The target is a protein from Ignavibacteria containing DUF4878, a domain of unknown function. The nanobody's site lay where its helices meet its strands, a hydrophobic surface bordered by lysines and acidic residues.

Target sequence: MKKMISFSLLILFSFTLMKCGSSPGPGDTVKEFFDAAENNNVEAASNLLAPELKTLLGEKKLEKALGEQSKEIKEKGGISDIEIFDEKIEETSATLKFKITYGNGEVKEDKAKLIKTEDGWKIGASK

Starting nanobody: EVQLVESGGGLVQAGGSLRLSCVASGIKSFFFLEAWYRQPPGNERDWVATIGFGLTLYADSVKGRFTVSRDNAKNTLYLQMNSLEPEDTATYYCWDWFDDIWGQGTLVTVSS

Folding the sequences together gives this model.
């Protein structure tokens, strides 16, 4: 059964991915956003954005843009790695840089700003 | 201090192409969320395109003709404008969302 093989791999994968009880940090949030975007999980990706950023972009435009991003990522062979660096974490805000390596070998570097909310770190700023 | 400086504007015939550049100077979190706006003569400033986090968004009037892109190594935002029409005549501005910083603008004139 296909699911039986997946269960074995998922158990090992889940066990090795468990963090030692720490909350997701700003870098983890960026990685989670791109994982959601790659999988066309619009709701998950949107929930990692700060409310003010979602309001600025508009829900329908954001949904379309995330779908186009998912298609682009798949066309590049998926995401093979995301490196977080130059992370500067303050009590309620953070900045960082990241580098995405795609399956086709293409590389993209970008920056992020994050705010800490009651629901964890969110990509964006409070305006 | 951070400044945004647009360039690449000029006079072009309808159907032509131009590439605008927006260079950020100083130390800041450039390349998170930036946009292009334009202000046609005697009119309000209109949104053109937005880029950030792998997302690109376009106003309906420019979709398929304009492409926004970034070069993170050069702290430069680009707007490639193809199939230009006279109604694209405007002063084009780049804008950074987080710091609410506007550039000085670059004039694009499209003649028929």
């Amino acid at each position: 059964m296909k699911k039986m093989i997946s269960f074995s791999l998922l158990i090992l994968f889940s066990f090795t991915l468990m963090k030692c009880g720490s909350s997701p940090g700003p870098g983890d949030t960026v990685k989670e956003f791109f994982d959601a975007a790659e999988n066309n999980n619009v709701e998950a990706a949107s929930n990692l954005l700060a409310p003010e950023l979602k309001t600025l972009l508009g829900e329908k435009k954001l949904e379309k843009a995330l779908g186009e991003q998912s298609k682009e990522i798949k066309e590049k062979g998926g995401i093979s790695d995301i490196e977080i660096f130059d992370e500067k974490i303050e009590e309620t805000s953070a900045t960082l840089k990241f580098k995405i390596t795609y399956g086709n070998g293409e590389v993209k570097e970008d920056k992020a700003k994050l705010i800490k909310t009651e629901d964890g770190w969110k990509i964006g700023a409070s305006k | 201090e951070v400044q945004l400086v647009e360039s690449g504007g000029g006079l072009v015939q309808a159907g032509g192409s131009l590439r605008l550049s927006c260079v950020a100077s100083g130390i800041k979190s450039f390349f998170f969320l930036e946009a292009w706006y334009r202000q046609p003569p005697g009119n309000e400033r209109d949104w053109v395109a937005t880029i950030g986090f792998g997302l690109t968004l376009y106003a309906d009037s420019v979709k398929g003709r304009f492409t926004v892109s970034r070069d993170n190594a050069k702290n430069t935002l680009y707007l490639q404008m193809n199939s230009l029409e006279p109604e694209d005549t405007a002063t084009y501005y780049c804008w950074d969302w987080f710091d609410d910083i506007w550039g000085q603008g670059t004039l694009v004139t499209v003649s028929s």

Nothing here was measured: the structures were predicted, and each effect came from comparing the computed interfaces. Numbering is sequential along each chain, rather than by an antibody scheme. Mutated residues always belong to the nanobody, and the baseline means the best design so far.

The first variant had threonine in place of Phe31, isoleucine in place of Phe53 and lysine in place of Thr56. Phe53, in CDR2, had rested against target Phe33 and Ile123; Phe31 had grazed target Lys111, and Thr56 target Ala65 and Glu68. The set was computed to be favorable and became the baseline. Ile53 kept the Phe33 contact, Thr31 settled against Lys111, and nanobody Asp60 paired with target Lys61. Smaller side chains may have eased the fit, though no single mutation could be credited.

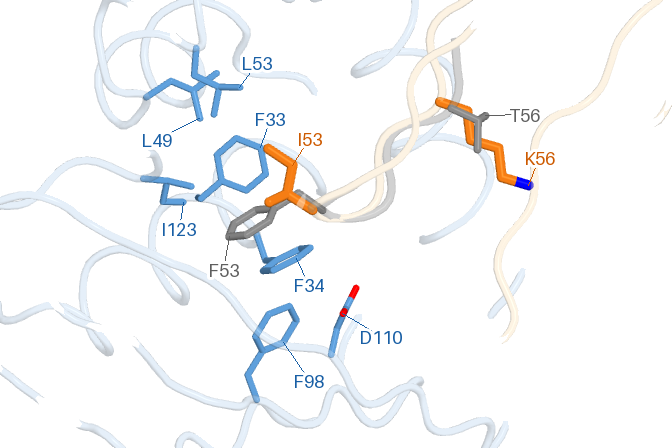
Isoleucine in place of Phe53 and lysine in place of Thr56, with target Phe33 and Ile123; old side chains are gray, new ones orange and target residues blue. Each close-up shows one of several predicted models, with close polar atoms joined by dashes; only those that persist from model to model count as bonds in the text.

In CDR3 came tyrosine in place of Trp97 and aspartate in place of Phe98. Trp97 had lain against target Leu53, Leu56, Gly124, Ala125 and Lys127, and Phe98 against target Lys113. This pair was predicted to be advantageous and was carried forward. Tyr97 preserved the packing and added hydrogen bonds to target Glu52 and the Ala125 backbone, while Asp98 formed a salt bridge with Lys113. Both plausibly suited this polar rim better than their greasier predecessors.

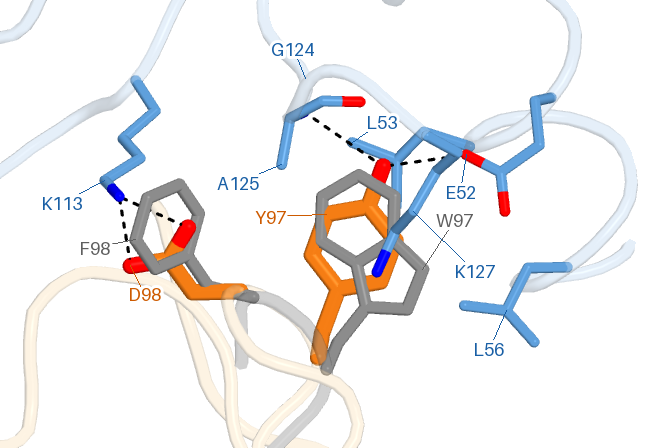
Tyrosine in place of Trp97 and aspartate in place of Phe98, with target Glu52, Lys113 and Ala125.

Next were threonine in place of Lys28, which had no lasting contact, and leucine in place of Phe32, which had covered target Ala112, Lys113, Ile123 and Gly124. They were predicted to be tolerated, with no real gain, so the baseline stayed. Leu32 retained most of that patch and Thr31 took up Ala112, suggesting that an aliphatic side chain could serve here.

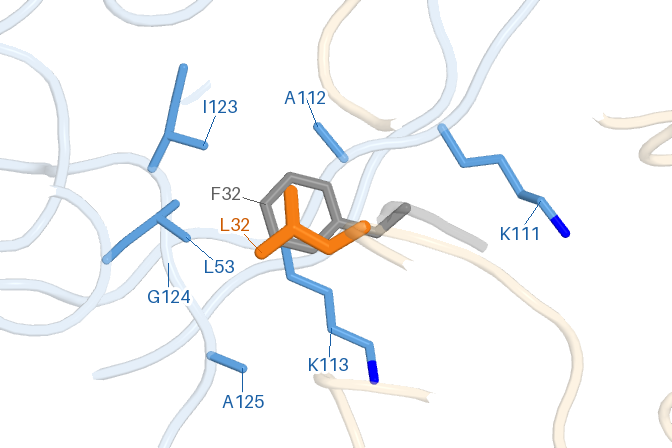
Leucine in place of Phe32, with target Ala112, Lys113, Ile123 and Gly124.

Another variant combined phenylalanine in place of Thr50, tryptophan in place of Leu55 and glutamine in place of Tyr97. Thr50 had skimmed target Leu57, Leu55 had nestled among target Phe33, Ala65, Leu66 and Gln69, and Tyr97 had held the rim. The result was computed to be strongly unfavorable. Both new aromatics reached target Leu57, but Gln97 gave up the tyrosine's packing and hydrogen bonds. That loss, or crowding in CDR2, probably outweighed the added contact.

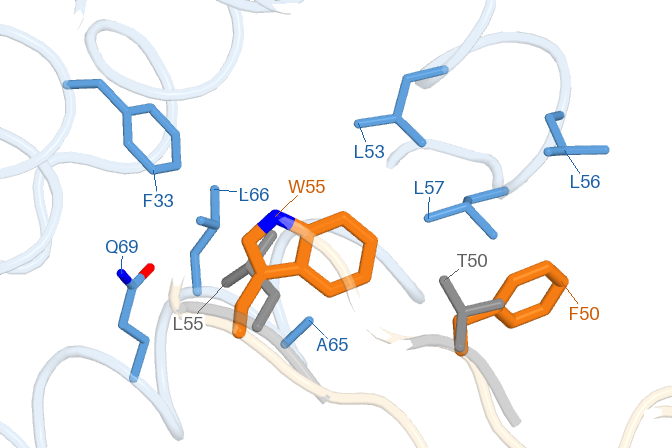
Tryptophan in place of Leu55 and phenylalanine in place of Thr50, with target Phe33, Leu57 and Leu66.

Methionine in place of Glu34 was tried with tyrosine in place of Gly52; neither original residue had consistently touched the target. The prediction was advantageous, and this became the baseline. Met34 made no regular contact, but Tyr52 fitted against target Leu53, Ala112, Ile123 and Gly124 and hydrogen-bonded to the backbones of Lys113 and Gly124. Nanobody Phe32 moved toward target Thr95 and Lys111. Filling hydrophobic space while satisfying backbone groups was the likely benefit, although removing the Glu34 charge may have contributed.

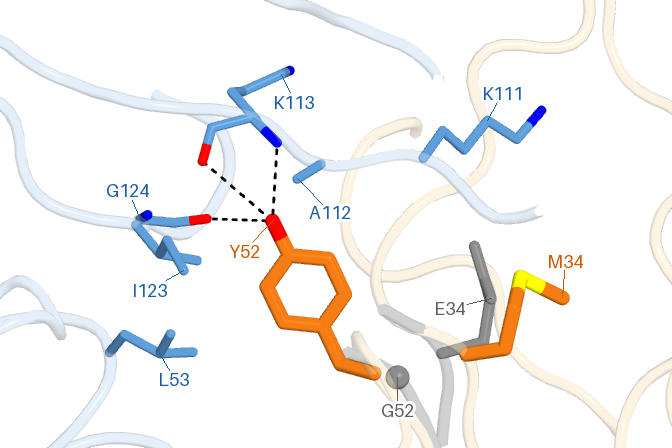
Tyrosine in place of Gly52 and methionine in place of Glu34, with target Leu53, Lys113, Ile123 and Gly124.

Then came phenylalanine in place of Lys56, phenylalanine in place of Tyr97 and threonine in place of Asp98. In this baseline, Lys56 paired with target Glu72, Tyr97 leaned on target Leu56 and Ala125, and Asp98 bound target Lys113 and the Ser126 backbone. The trio was predicted to be severely damaging. Phe97 still packed, so the loss of both salt bridges and the backbone hydrogen bond seemed the likelier cause.

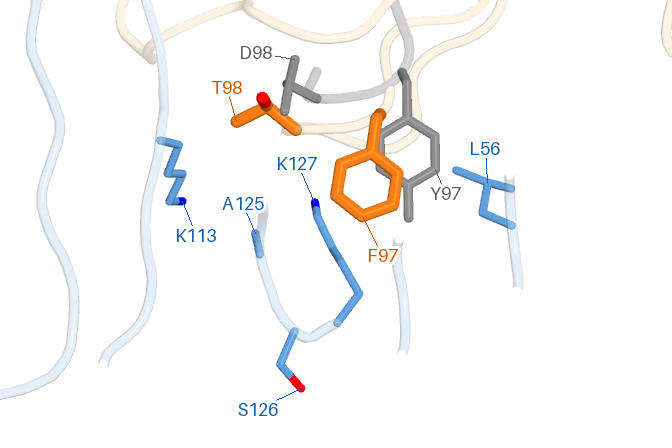
Phenylalanine in place of Tyr97 and threonine in place of Asp98, with target Leu56, Lys113 and Ser126.

In CDR1, arginine in place of Ser29 accompanied isoleucine in place of Thr31, where both old residues had only brushed target Lys111. The computed effect was neutral, and the baseline was kept. Arg29 found no stable partner and Ile31 remained peripheral. The Asp98 salt bridge disappeared, so it was apparently dispensable here, perhaps offset by new packing from nanobody Phe30.

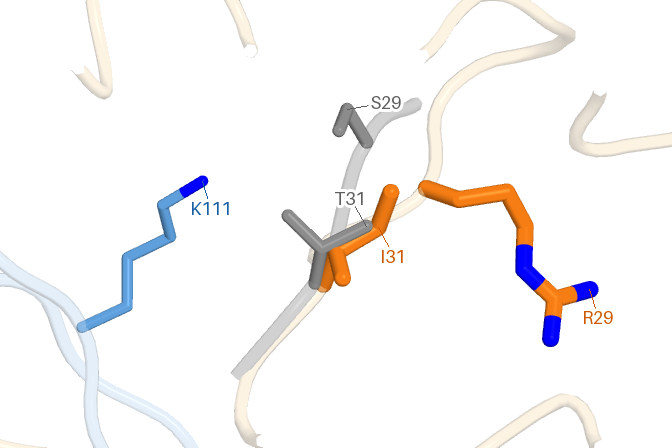
Arginine in place of Ser29 and isoleucine in place of Thr31, with target Lys111.

The next variant carried threonine in place of Phe30, which had grazed target Lys111, and phenylalanine in place of Tyr52, which had bonded to the target backbone. It was computed to be unfavorable. Thr30 stayed marginal, while Phe52, lacking the hydroxyl, lost the hydrogen bonds and turned toward target Leu49 and Leu57. The hydroxyl had probably anchored the ring, though the mutations were not separated.

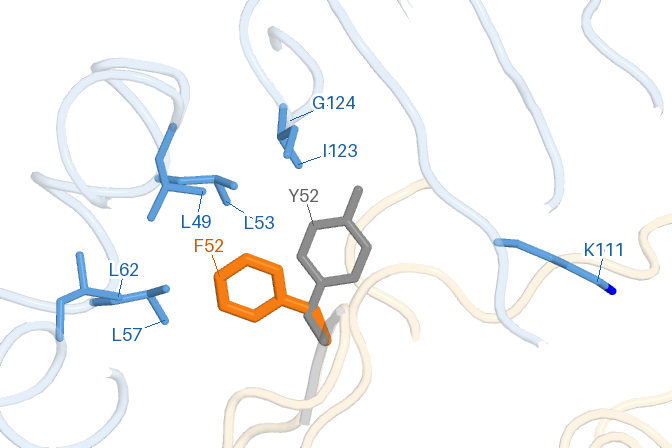
Phenylalanine in place of Tyr52, with target Leu49, Leu53, Leu57 and Gly124.

Leucine in place of Tyr52 was paired with lysine in place of Leu55. The tyrosine had spanned target Leu53 to Gly124, and the leucine had sat among target Phe33, Leu62, Ala65, Leu66 and Gln69. A strongly damaging effect was predicted. The nanobody shifted, Leu52 retained only Leu53, and Lys55 left the hydrophobic contacts for target Gln69 and Glu72. Its new salt bridge was seemingly poor compensation for the lost packing.

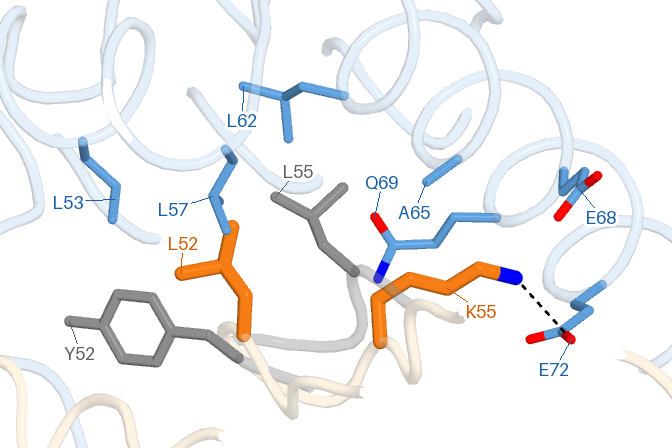
Lysine in place of Leu55 and leucine in place of Tyr52, with target Leu53, Leu62, Gln69 and Glu72.

Elsewhere in CDR2, tyrosine in place of Thr50 joined isoleucine in place of Gly54. Thr50 had lightly touched target Leu57, and Gly54 target Gln69 and Asp110. These were computed to be highly unfavorable. Tyr50 met target Leu57 and Ile54 reached target Phe33, Phe34 and Gln69, but nanobody Ile53 and Leu55 lost hold of Gln69, and the Lys56 salt bridge broke. The added bulk may have displaced the loop.

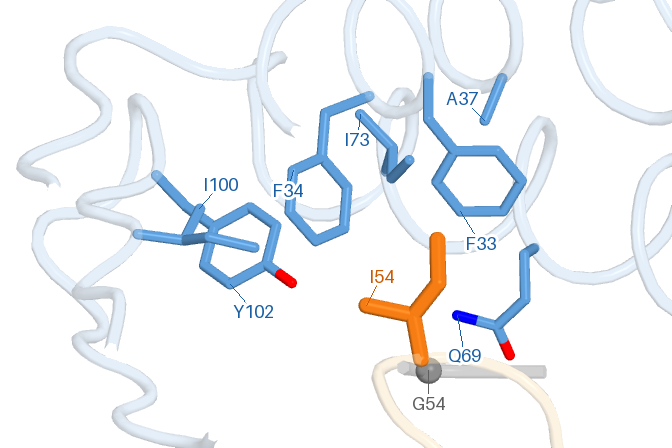
Isoleucine in place of Gly54, with target Phe33, Phe34 and Gln69.

Glutamine in place of Phe30 was tested alongside serine in place of Ile53. Phe30 had skimmed target Lys111; Ile53 had contacted target Phe33 and Ile123, with its backbone bonded to Gln69. The outcome was predicted to be damaging. Gln30 hydrogen-bonded to target Lys111 and Lys113, and Ser53 to the Lys111 backbone. Such bonds compete with water and probably could not replace the isoleucine's hydrophobic contact.

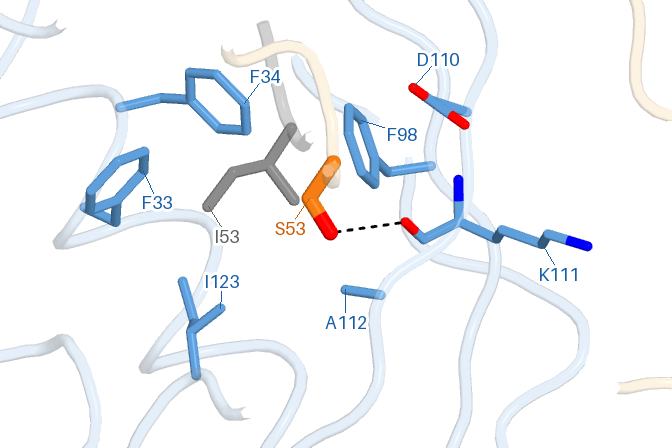
Serine in place of Ile53, with target Phe33, Lys111 and Ile123.

A further variant had tyrosine in place of Thr31, lysine in place of Phe32 and asparagine in place of Tyr52. Thr31 had brushed target Lys111, Phe32 had covered target Thr95 and Lys111 through Lys113, and Tyr52 had lain by target Leu53 and Ile123. The computation was strongly unfavorable. Tyr31 took over the Phe32 patch, but Lys32 disengaged and Asn52 scarcely reached the target, suggesting that the new ring could not offset the vacancy at 52.

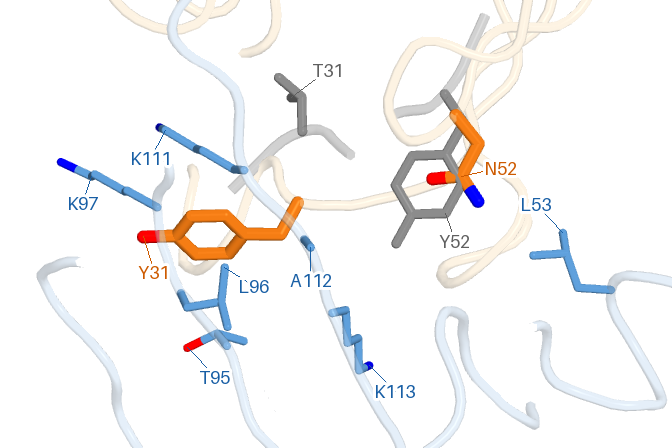
Asparagine in place of Tyr52 and tyrosine in place of Thr31, with target Leu53, Thr95 and Lys111 through Lys113.

Glycine in place of Ser29 came with lysine in place of Phe32 and alanine in place of Tyr52. The serine had grazed target Lys111, while the two rings had flanked target Ala112. This combination was predicted to be very damaging. Neither Lys32 nor Ala52 held a contact, and the Lys56 and Asp98 salt bridges vanished. Alanine was presumably too short, and lysine ill suited to a patch already bearing lysines.

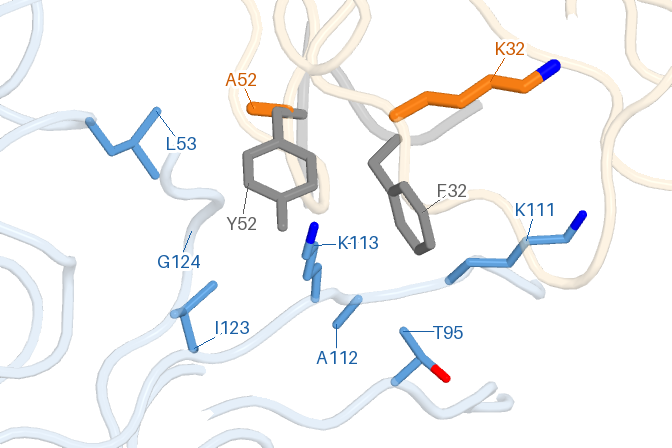
Alanine in place of Tyr52 and lysine in place of Phe32, with target Leu53, Lys111, Lys113 and Ile123.

Next came asparagine in place of Ser29, lysine in place of Tyr52 and valine in place of Tyr97. Ser29 had bordered target Lys111, Tyr52 had met target Leu53 and Ile123, and Tyr97 target Leu56 and Ala125. They were computed to be deeply unfavorable. No reliable binding arrangement emerged, so contacts offered no explanation, though a charge at the hydrophobic 52 site was a plausible liability.

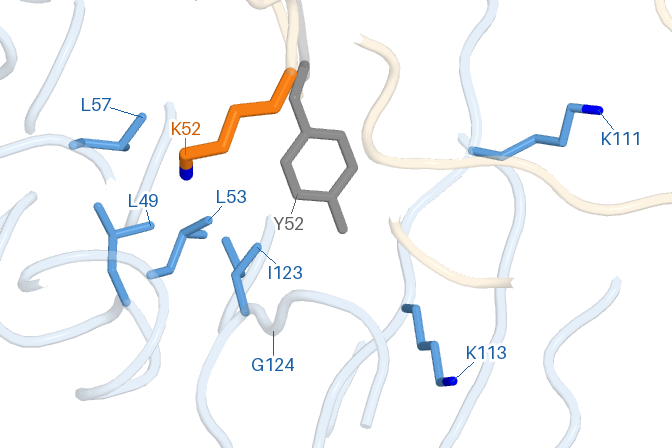
Lysine in place of Tyr52, with target Leu53, Lys113 and Ile123.

Tyrosine in place of Phe30 was combined with lysine in place of Phe32 and arginine in place of Tyr97. Phe30 had skimmed target Lys111, Phe32 had covered the adjoining strand surface, and Tyr97 had touched target Leu56 and Ala125. The predicted effect was damaging. Tyr30 stayed peripheral, Lys32 again disengaged, and Arg97 kept only Leu56. Tyr52 lost its backbone hydrogen bonds, hinting that it depended on support from surrounding residues.

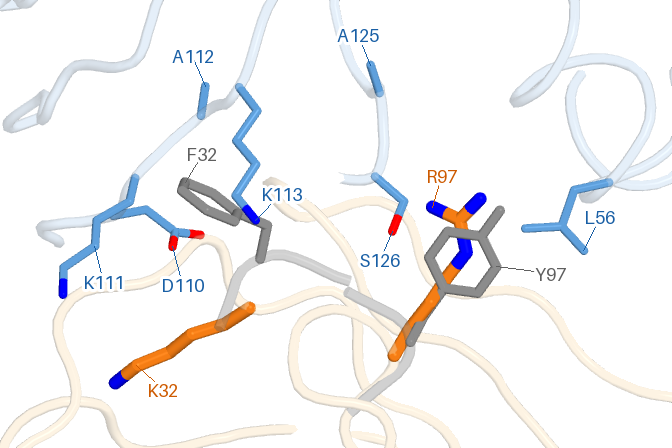
Arginine in place of Tyr97 and lysine in place of Phe32, with target Leu56, Lys111, Lys113 and Ala125.

Another set placed lysine in place of Ser29, glutamate in place of Leu33 and lysine in place of Leu55. Ser29 had grazed target Lys111, Leu33 had brushed target Leu53, Leu56 and Leu57, and Leu55 had sat against target Phe33, Leu62 and Leu66. It was predicted to be severely damaging. The complex was too uncertain to interpret, but charges facing hydrophobic surfaces were a reasonable suspect.

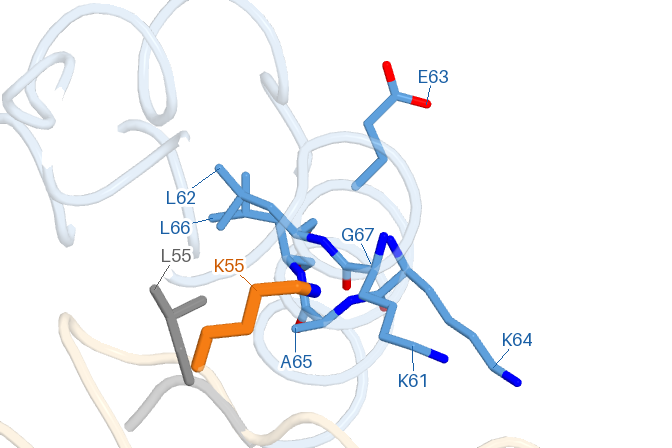
Lysine in place of Leu55, laid onto the baseline's pose, with target Leu62, Ala65 and Leu66.

The best design was the fifth variant, carrying Thr31, Met34, Tyr52, Ile53, Lys56, Tyr97 and Asp98. It was computed to be far more favorable than the start, with a confidently modelled interface.

Final nanobody: EVQLVESGGGLVQAGGSLRLSCVASGIKSFTFLMAWYRQPPGNERDWVATIYIGLKLYADSVKGRFTVSRDNAKNTLYLQMNSLEPEDTATYYCWDYDDDIWGQGTLVTVSS

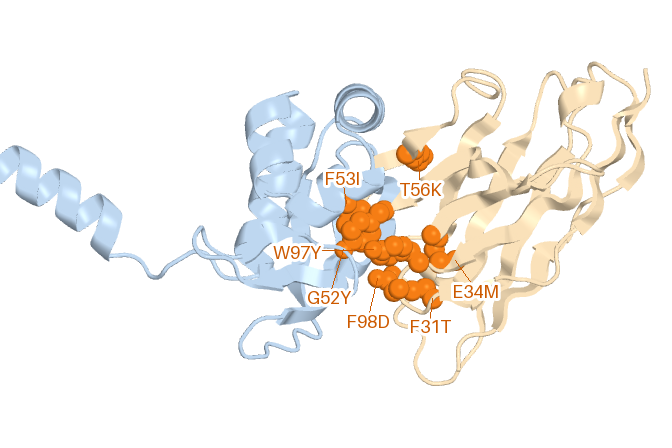
The whole final complex, with the target pale blue, the nanobody pale orange and the mutated side chains as orange spheres.

Because mutations came in groups, the preferences at individual positions remained inferences. The predictions favored a hydrophobic CDR2 center: tyrosine at 52, spanning target Leu53 and Ile123 while bonding to the backbone, isoleucine at 53 against target Phe33, and leucine at 55 against target Leu62 and Leu66. Around it, they favored a hydrophobic residue at 32, tyrosine at 97, and complementary charges at the edges, with lysine at 56 facing target Glu72 and aspartate at 98 facing target Lys113. Positions 28, 29 and 31 appeared more permissive. The predictions argued against replacing Tyr52, putting polar or charged side chains at 32, 53 or 55, and adding bulk at 50 or 54, even where that brought new contacts.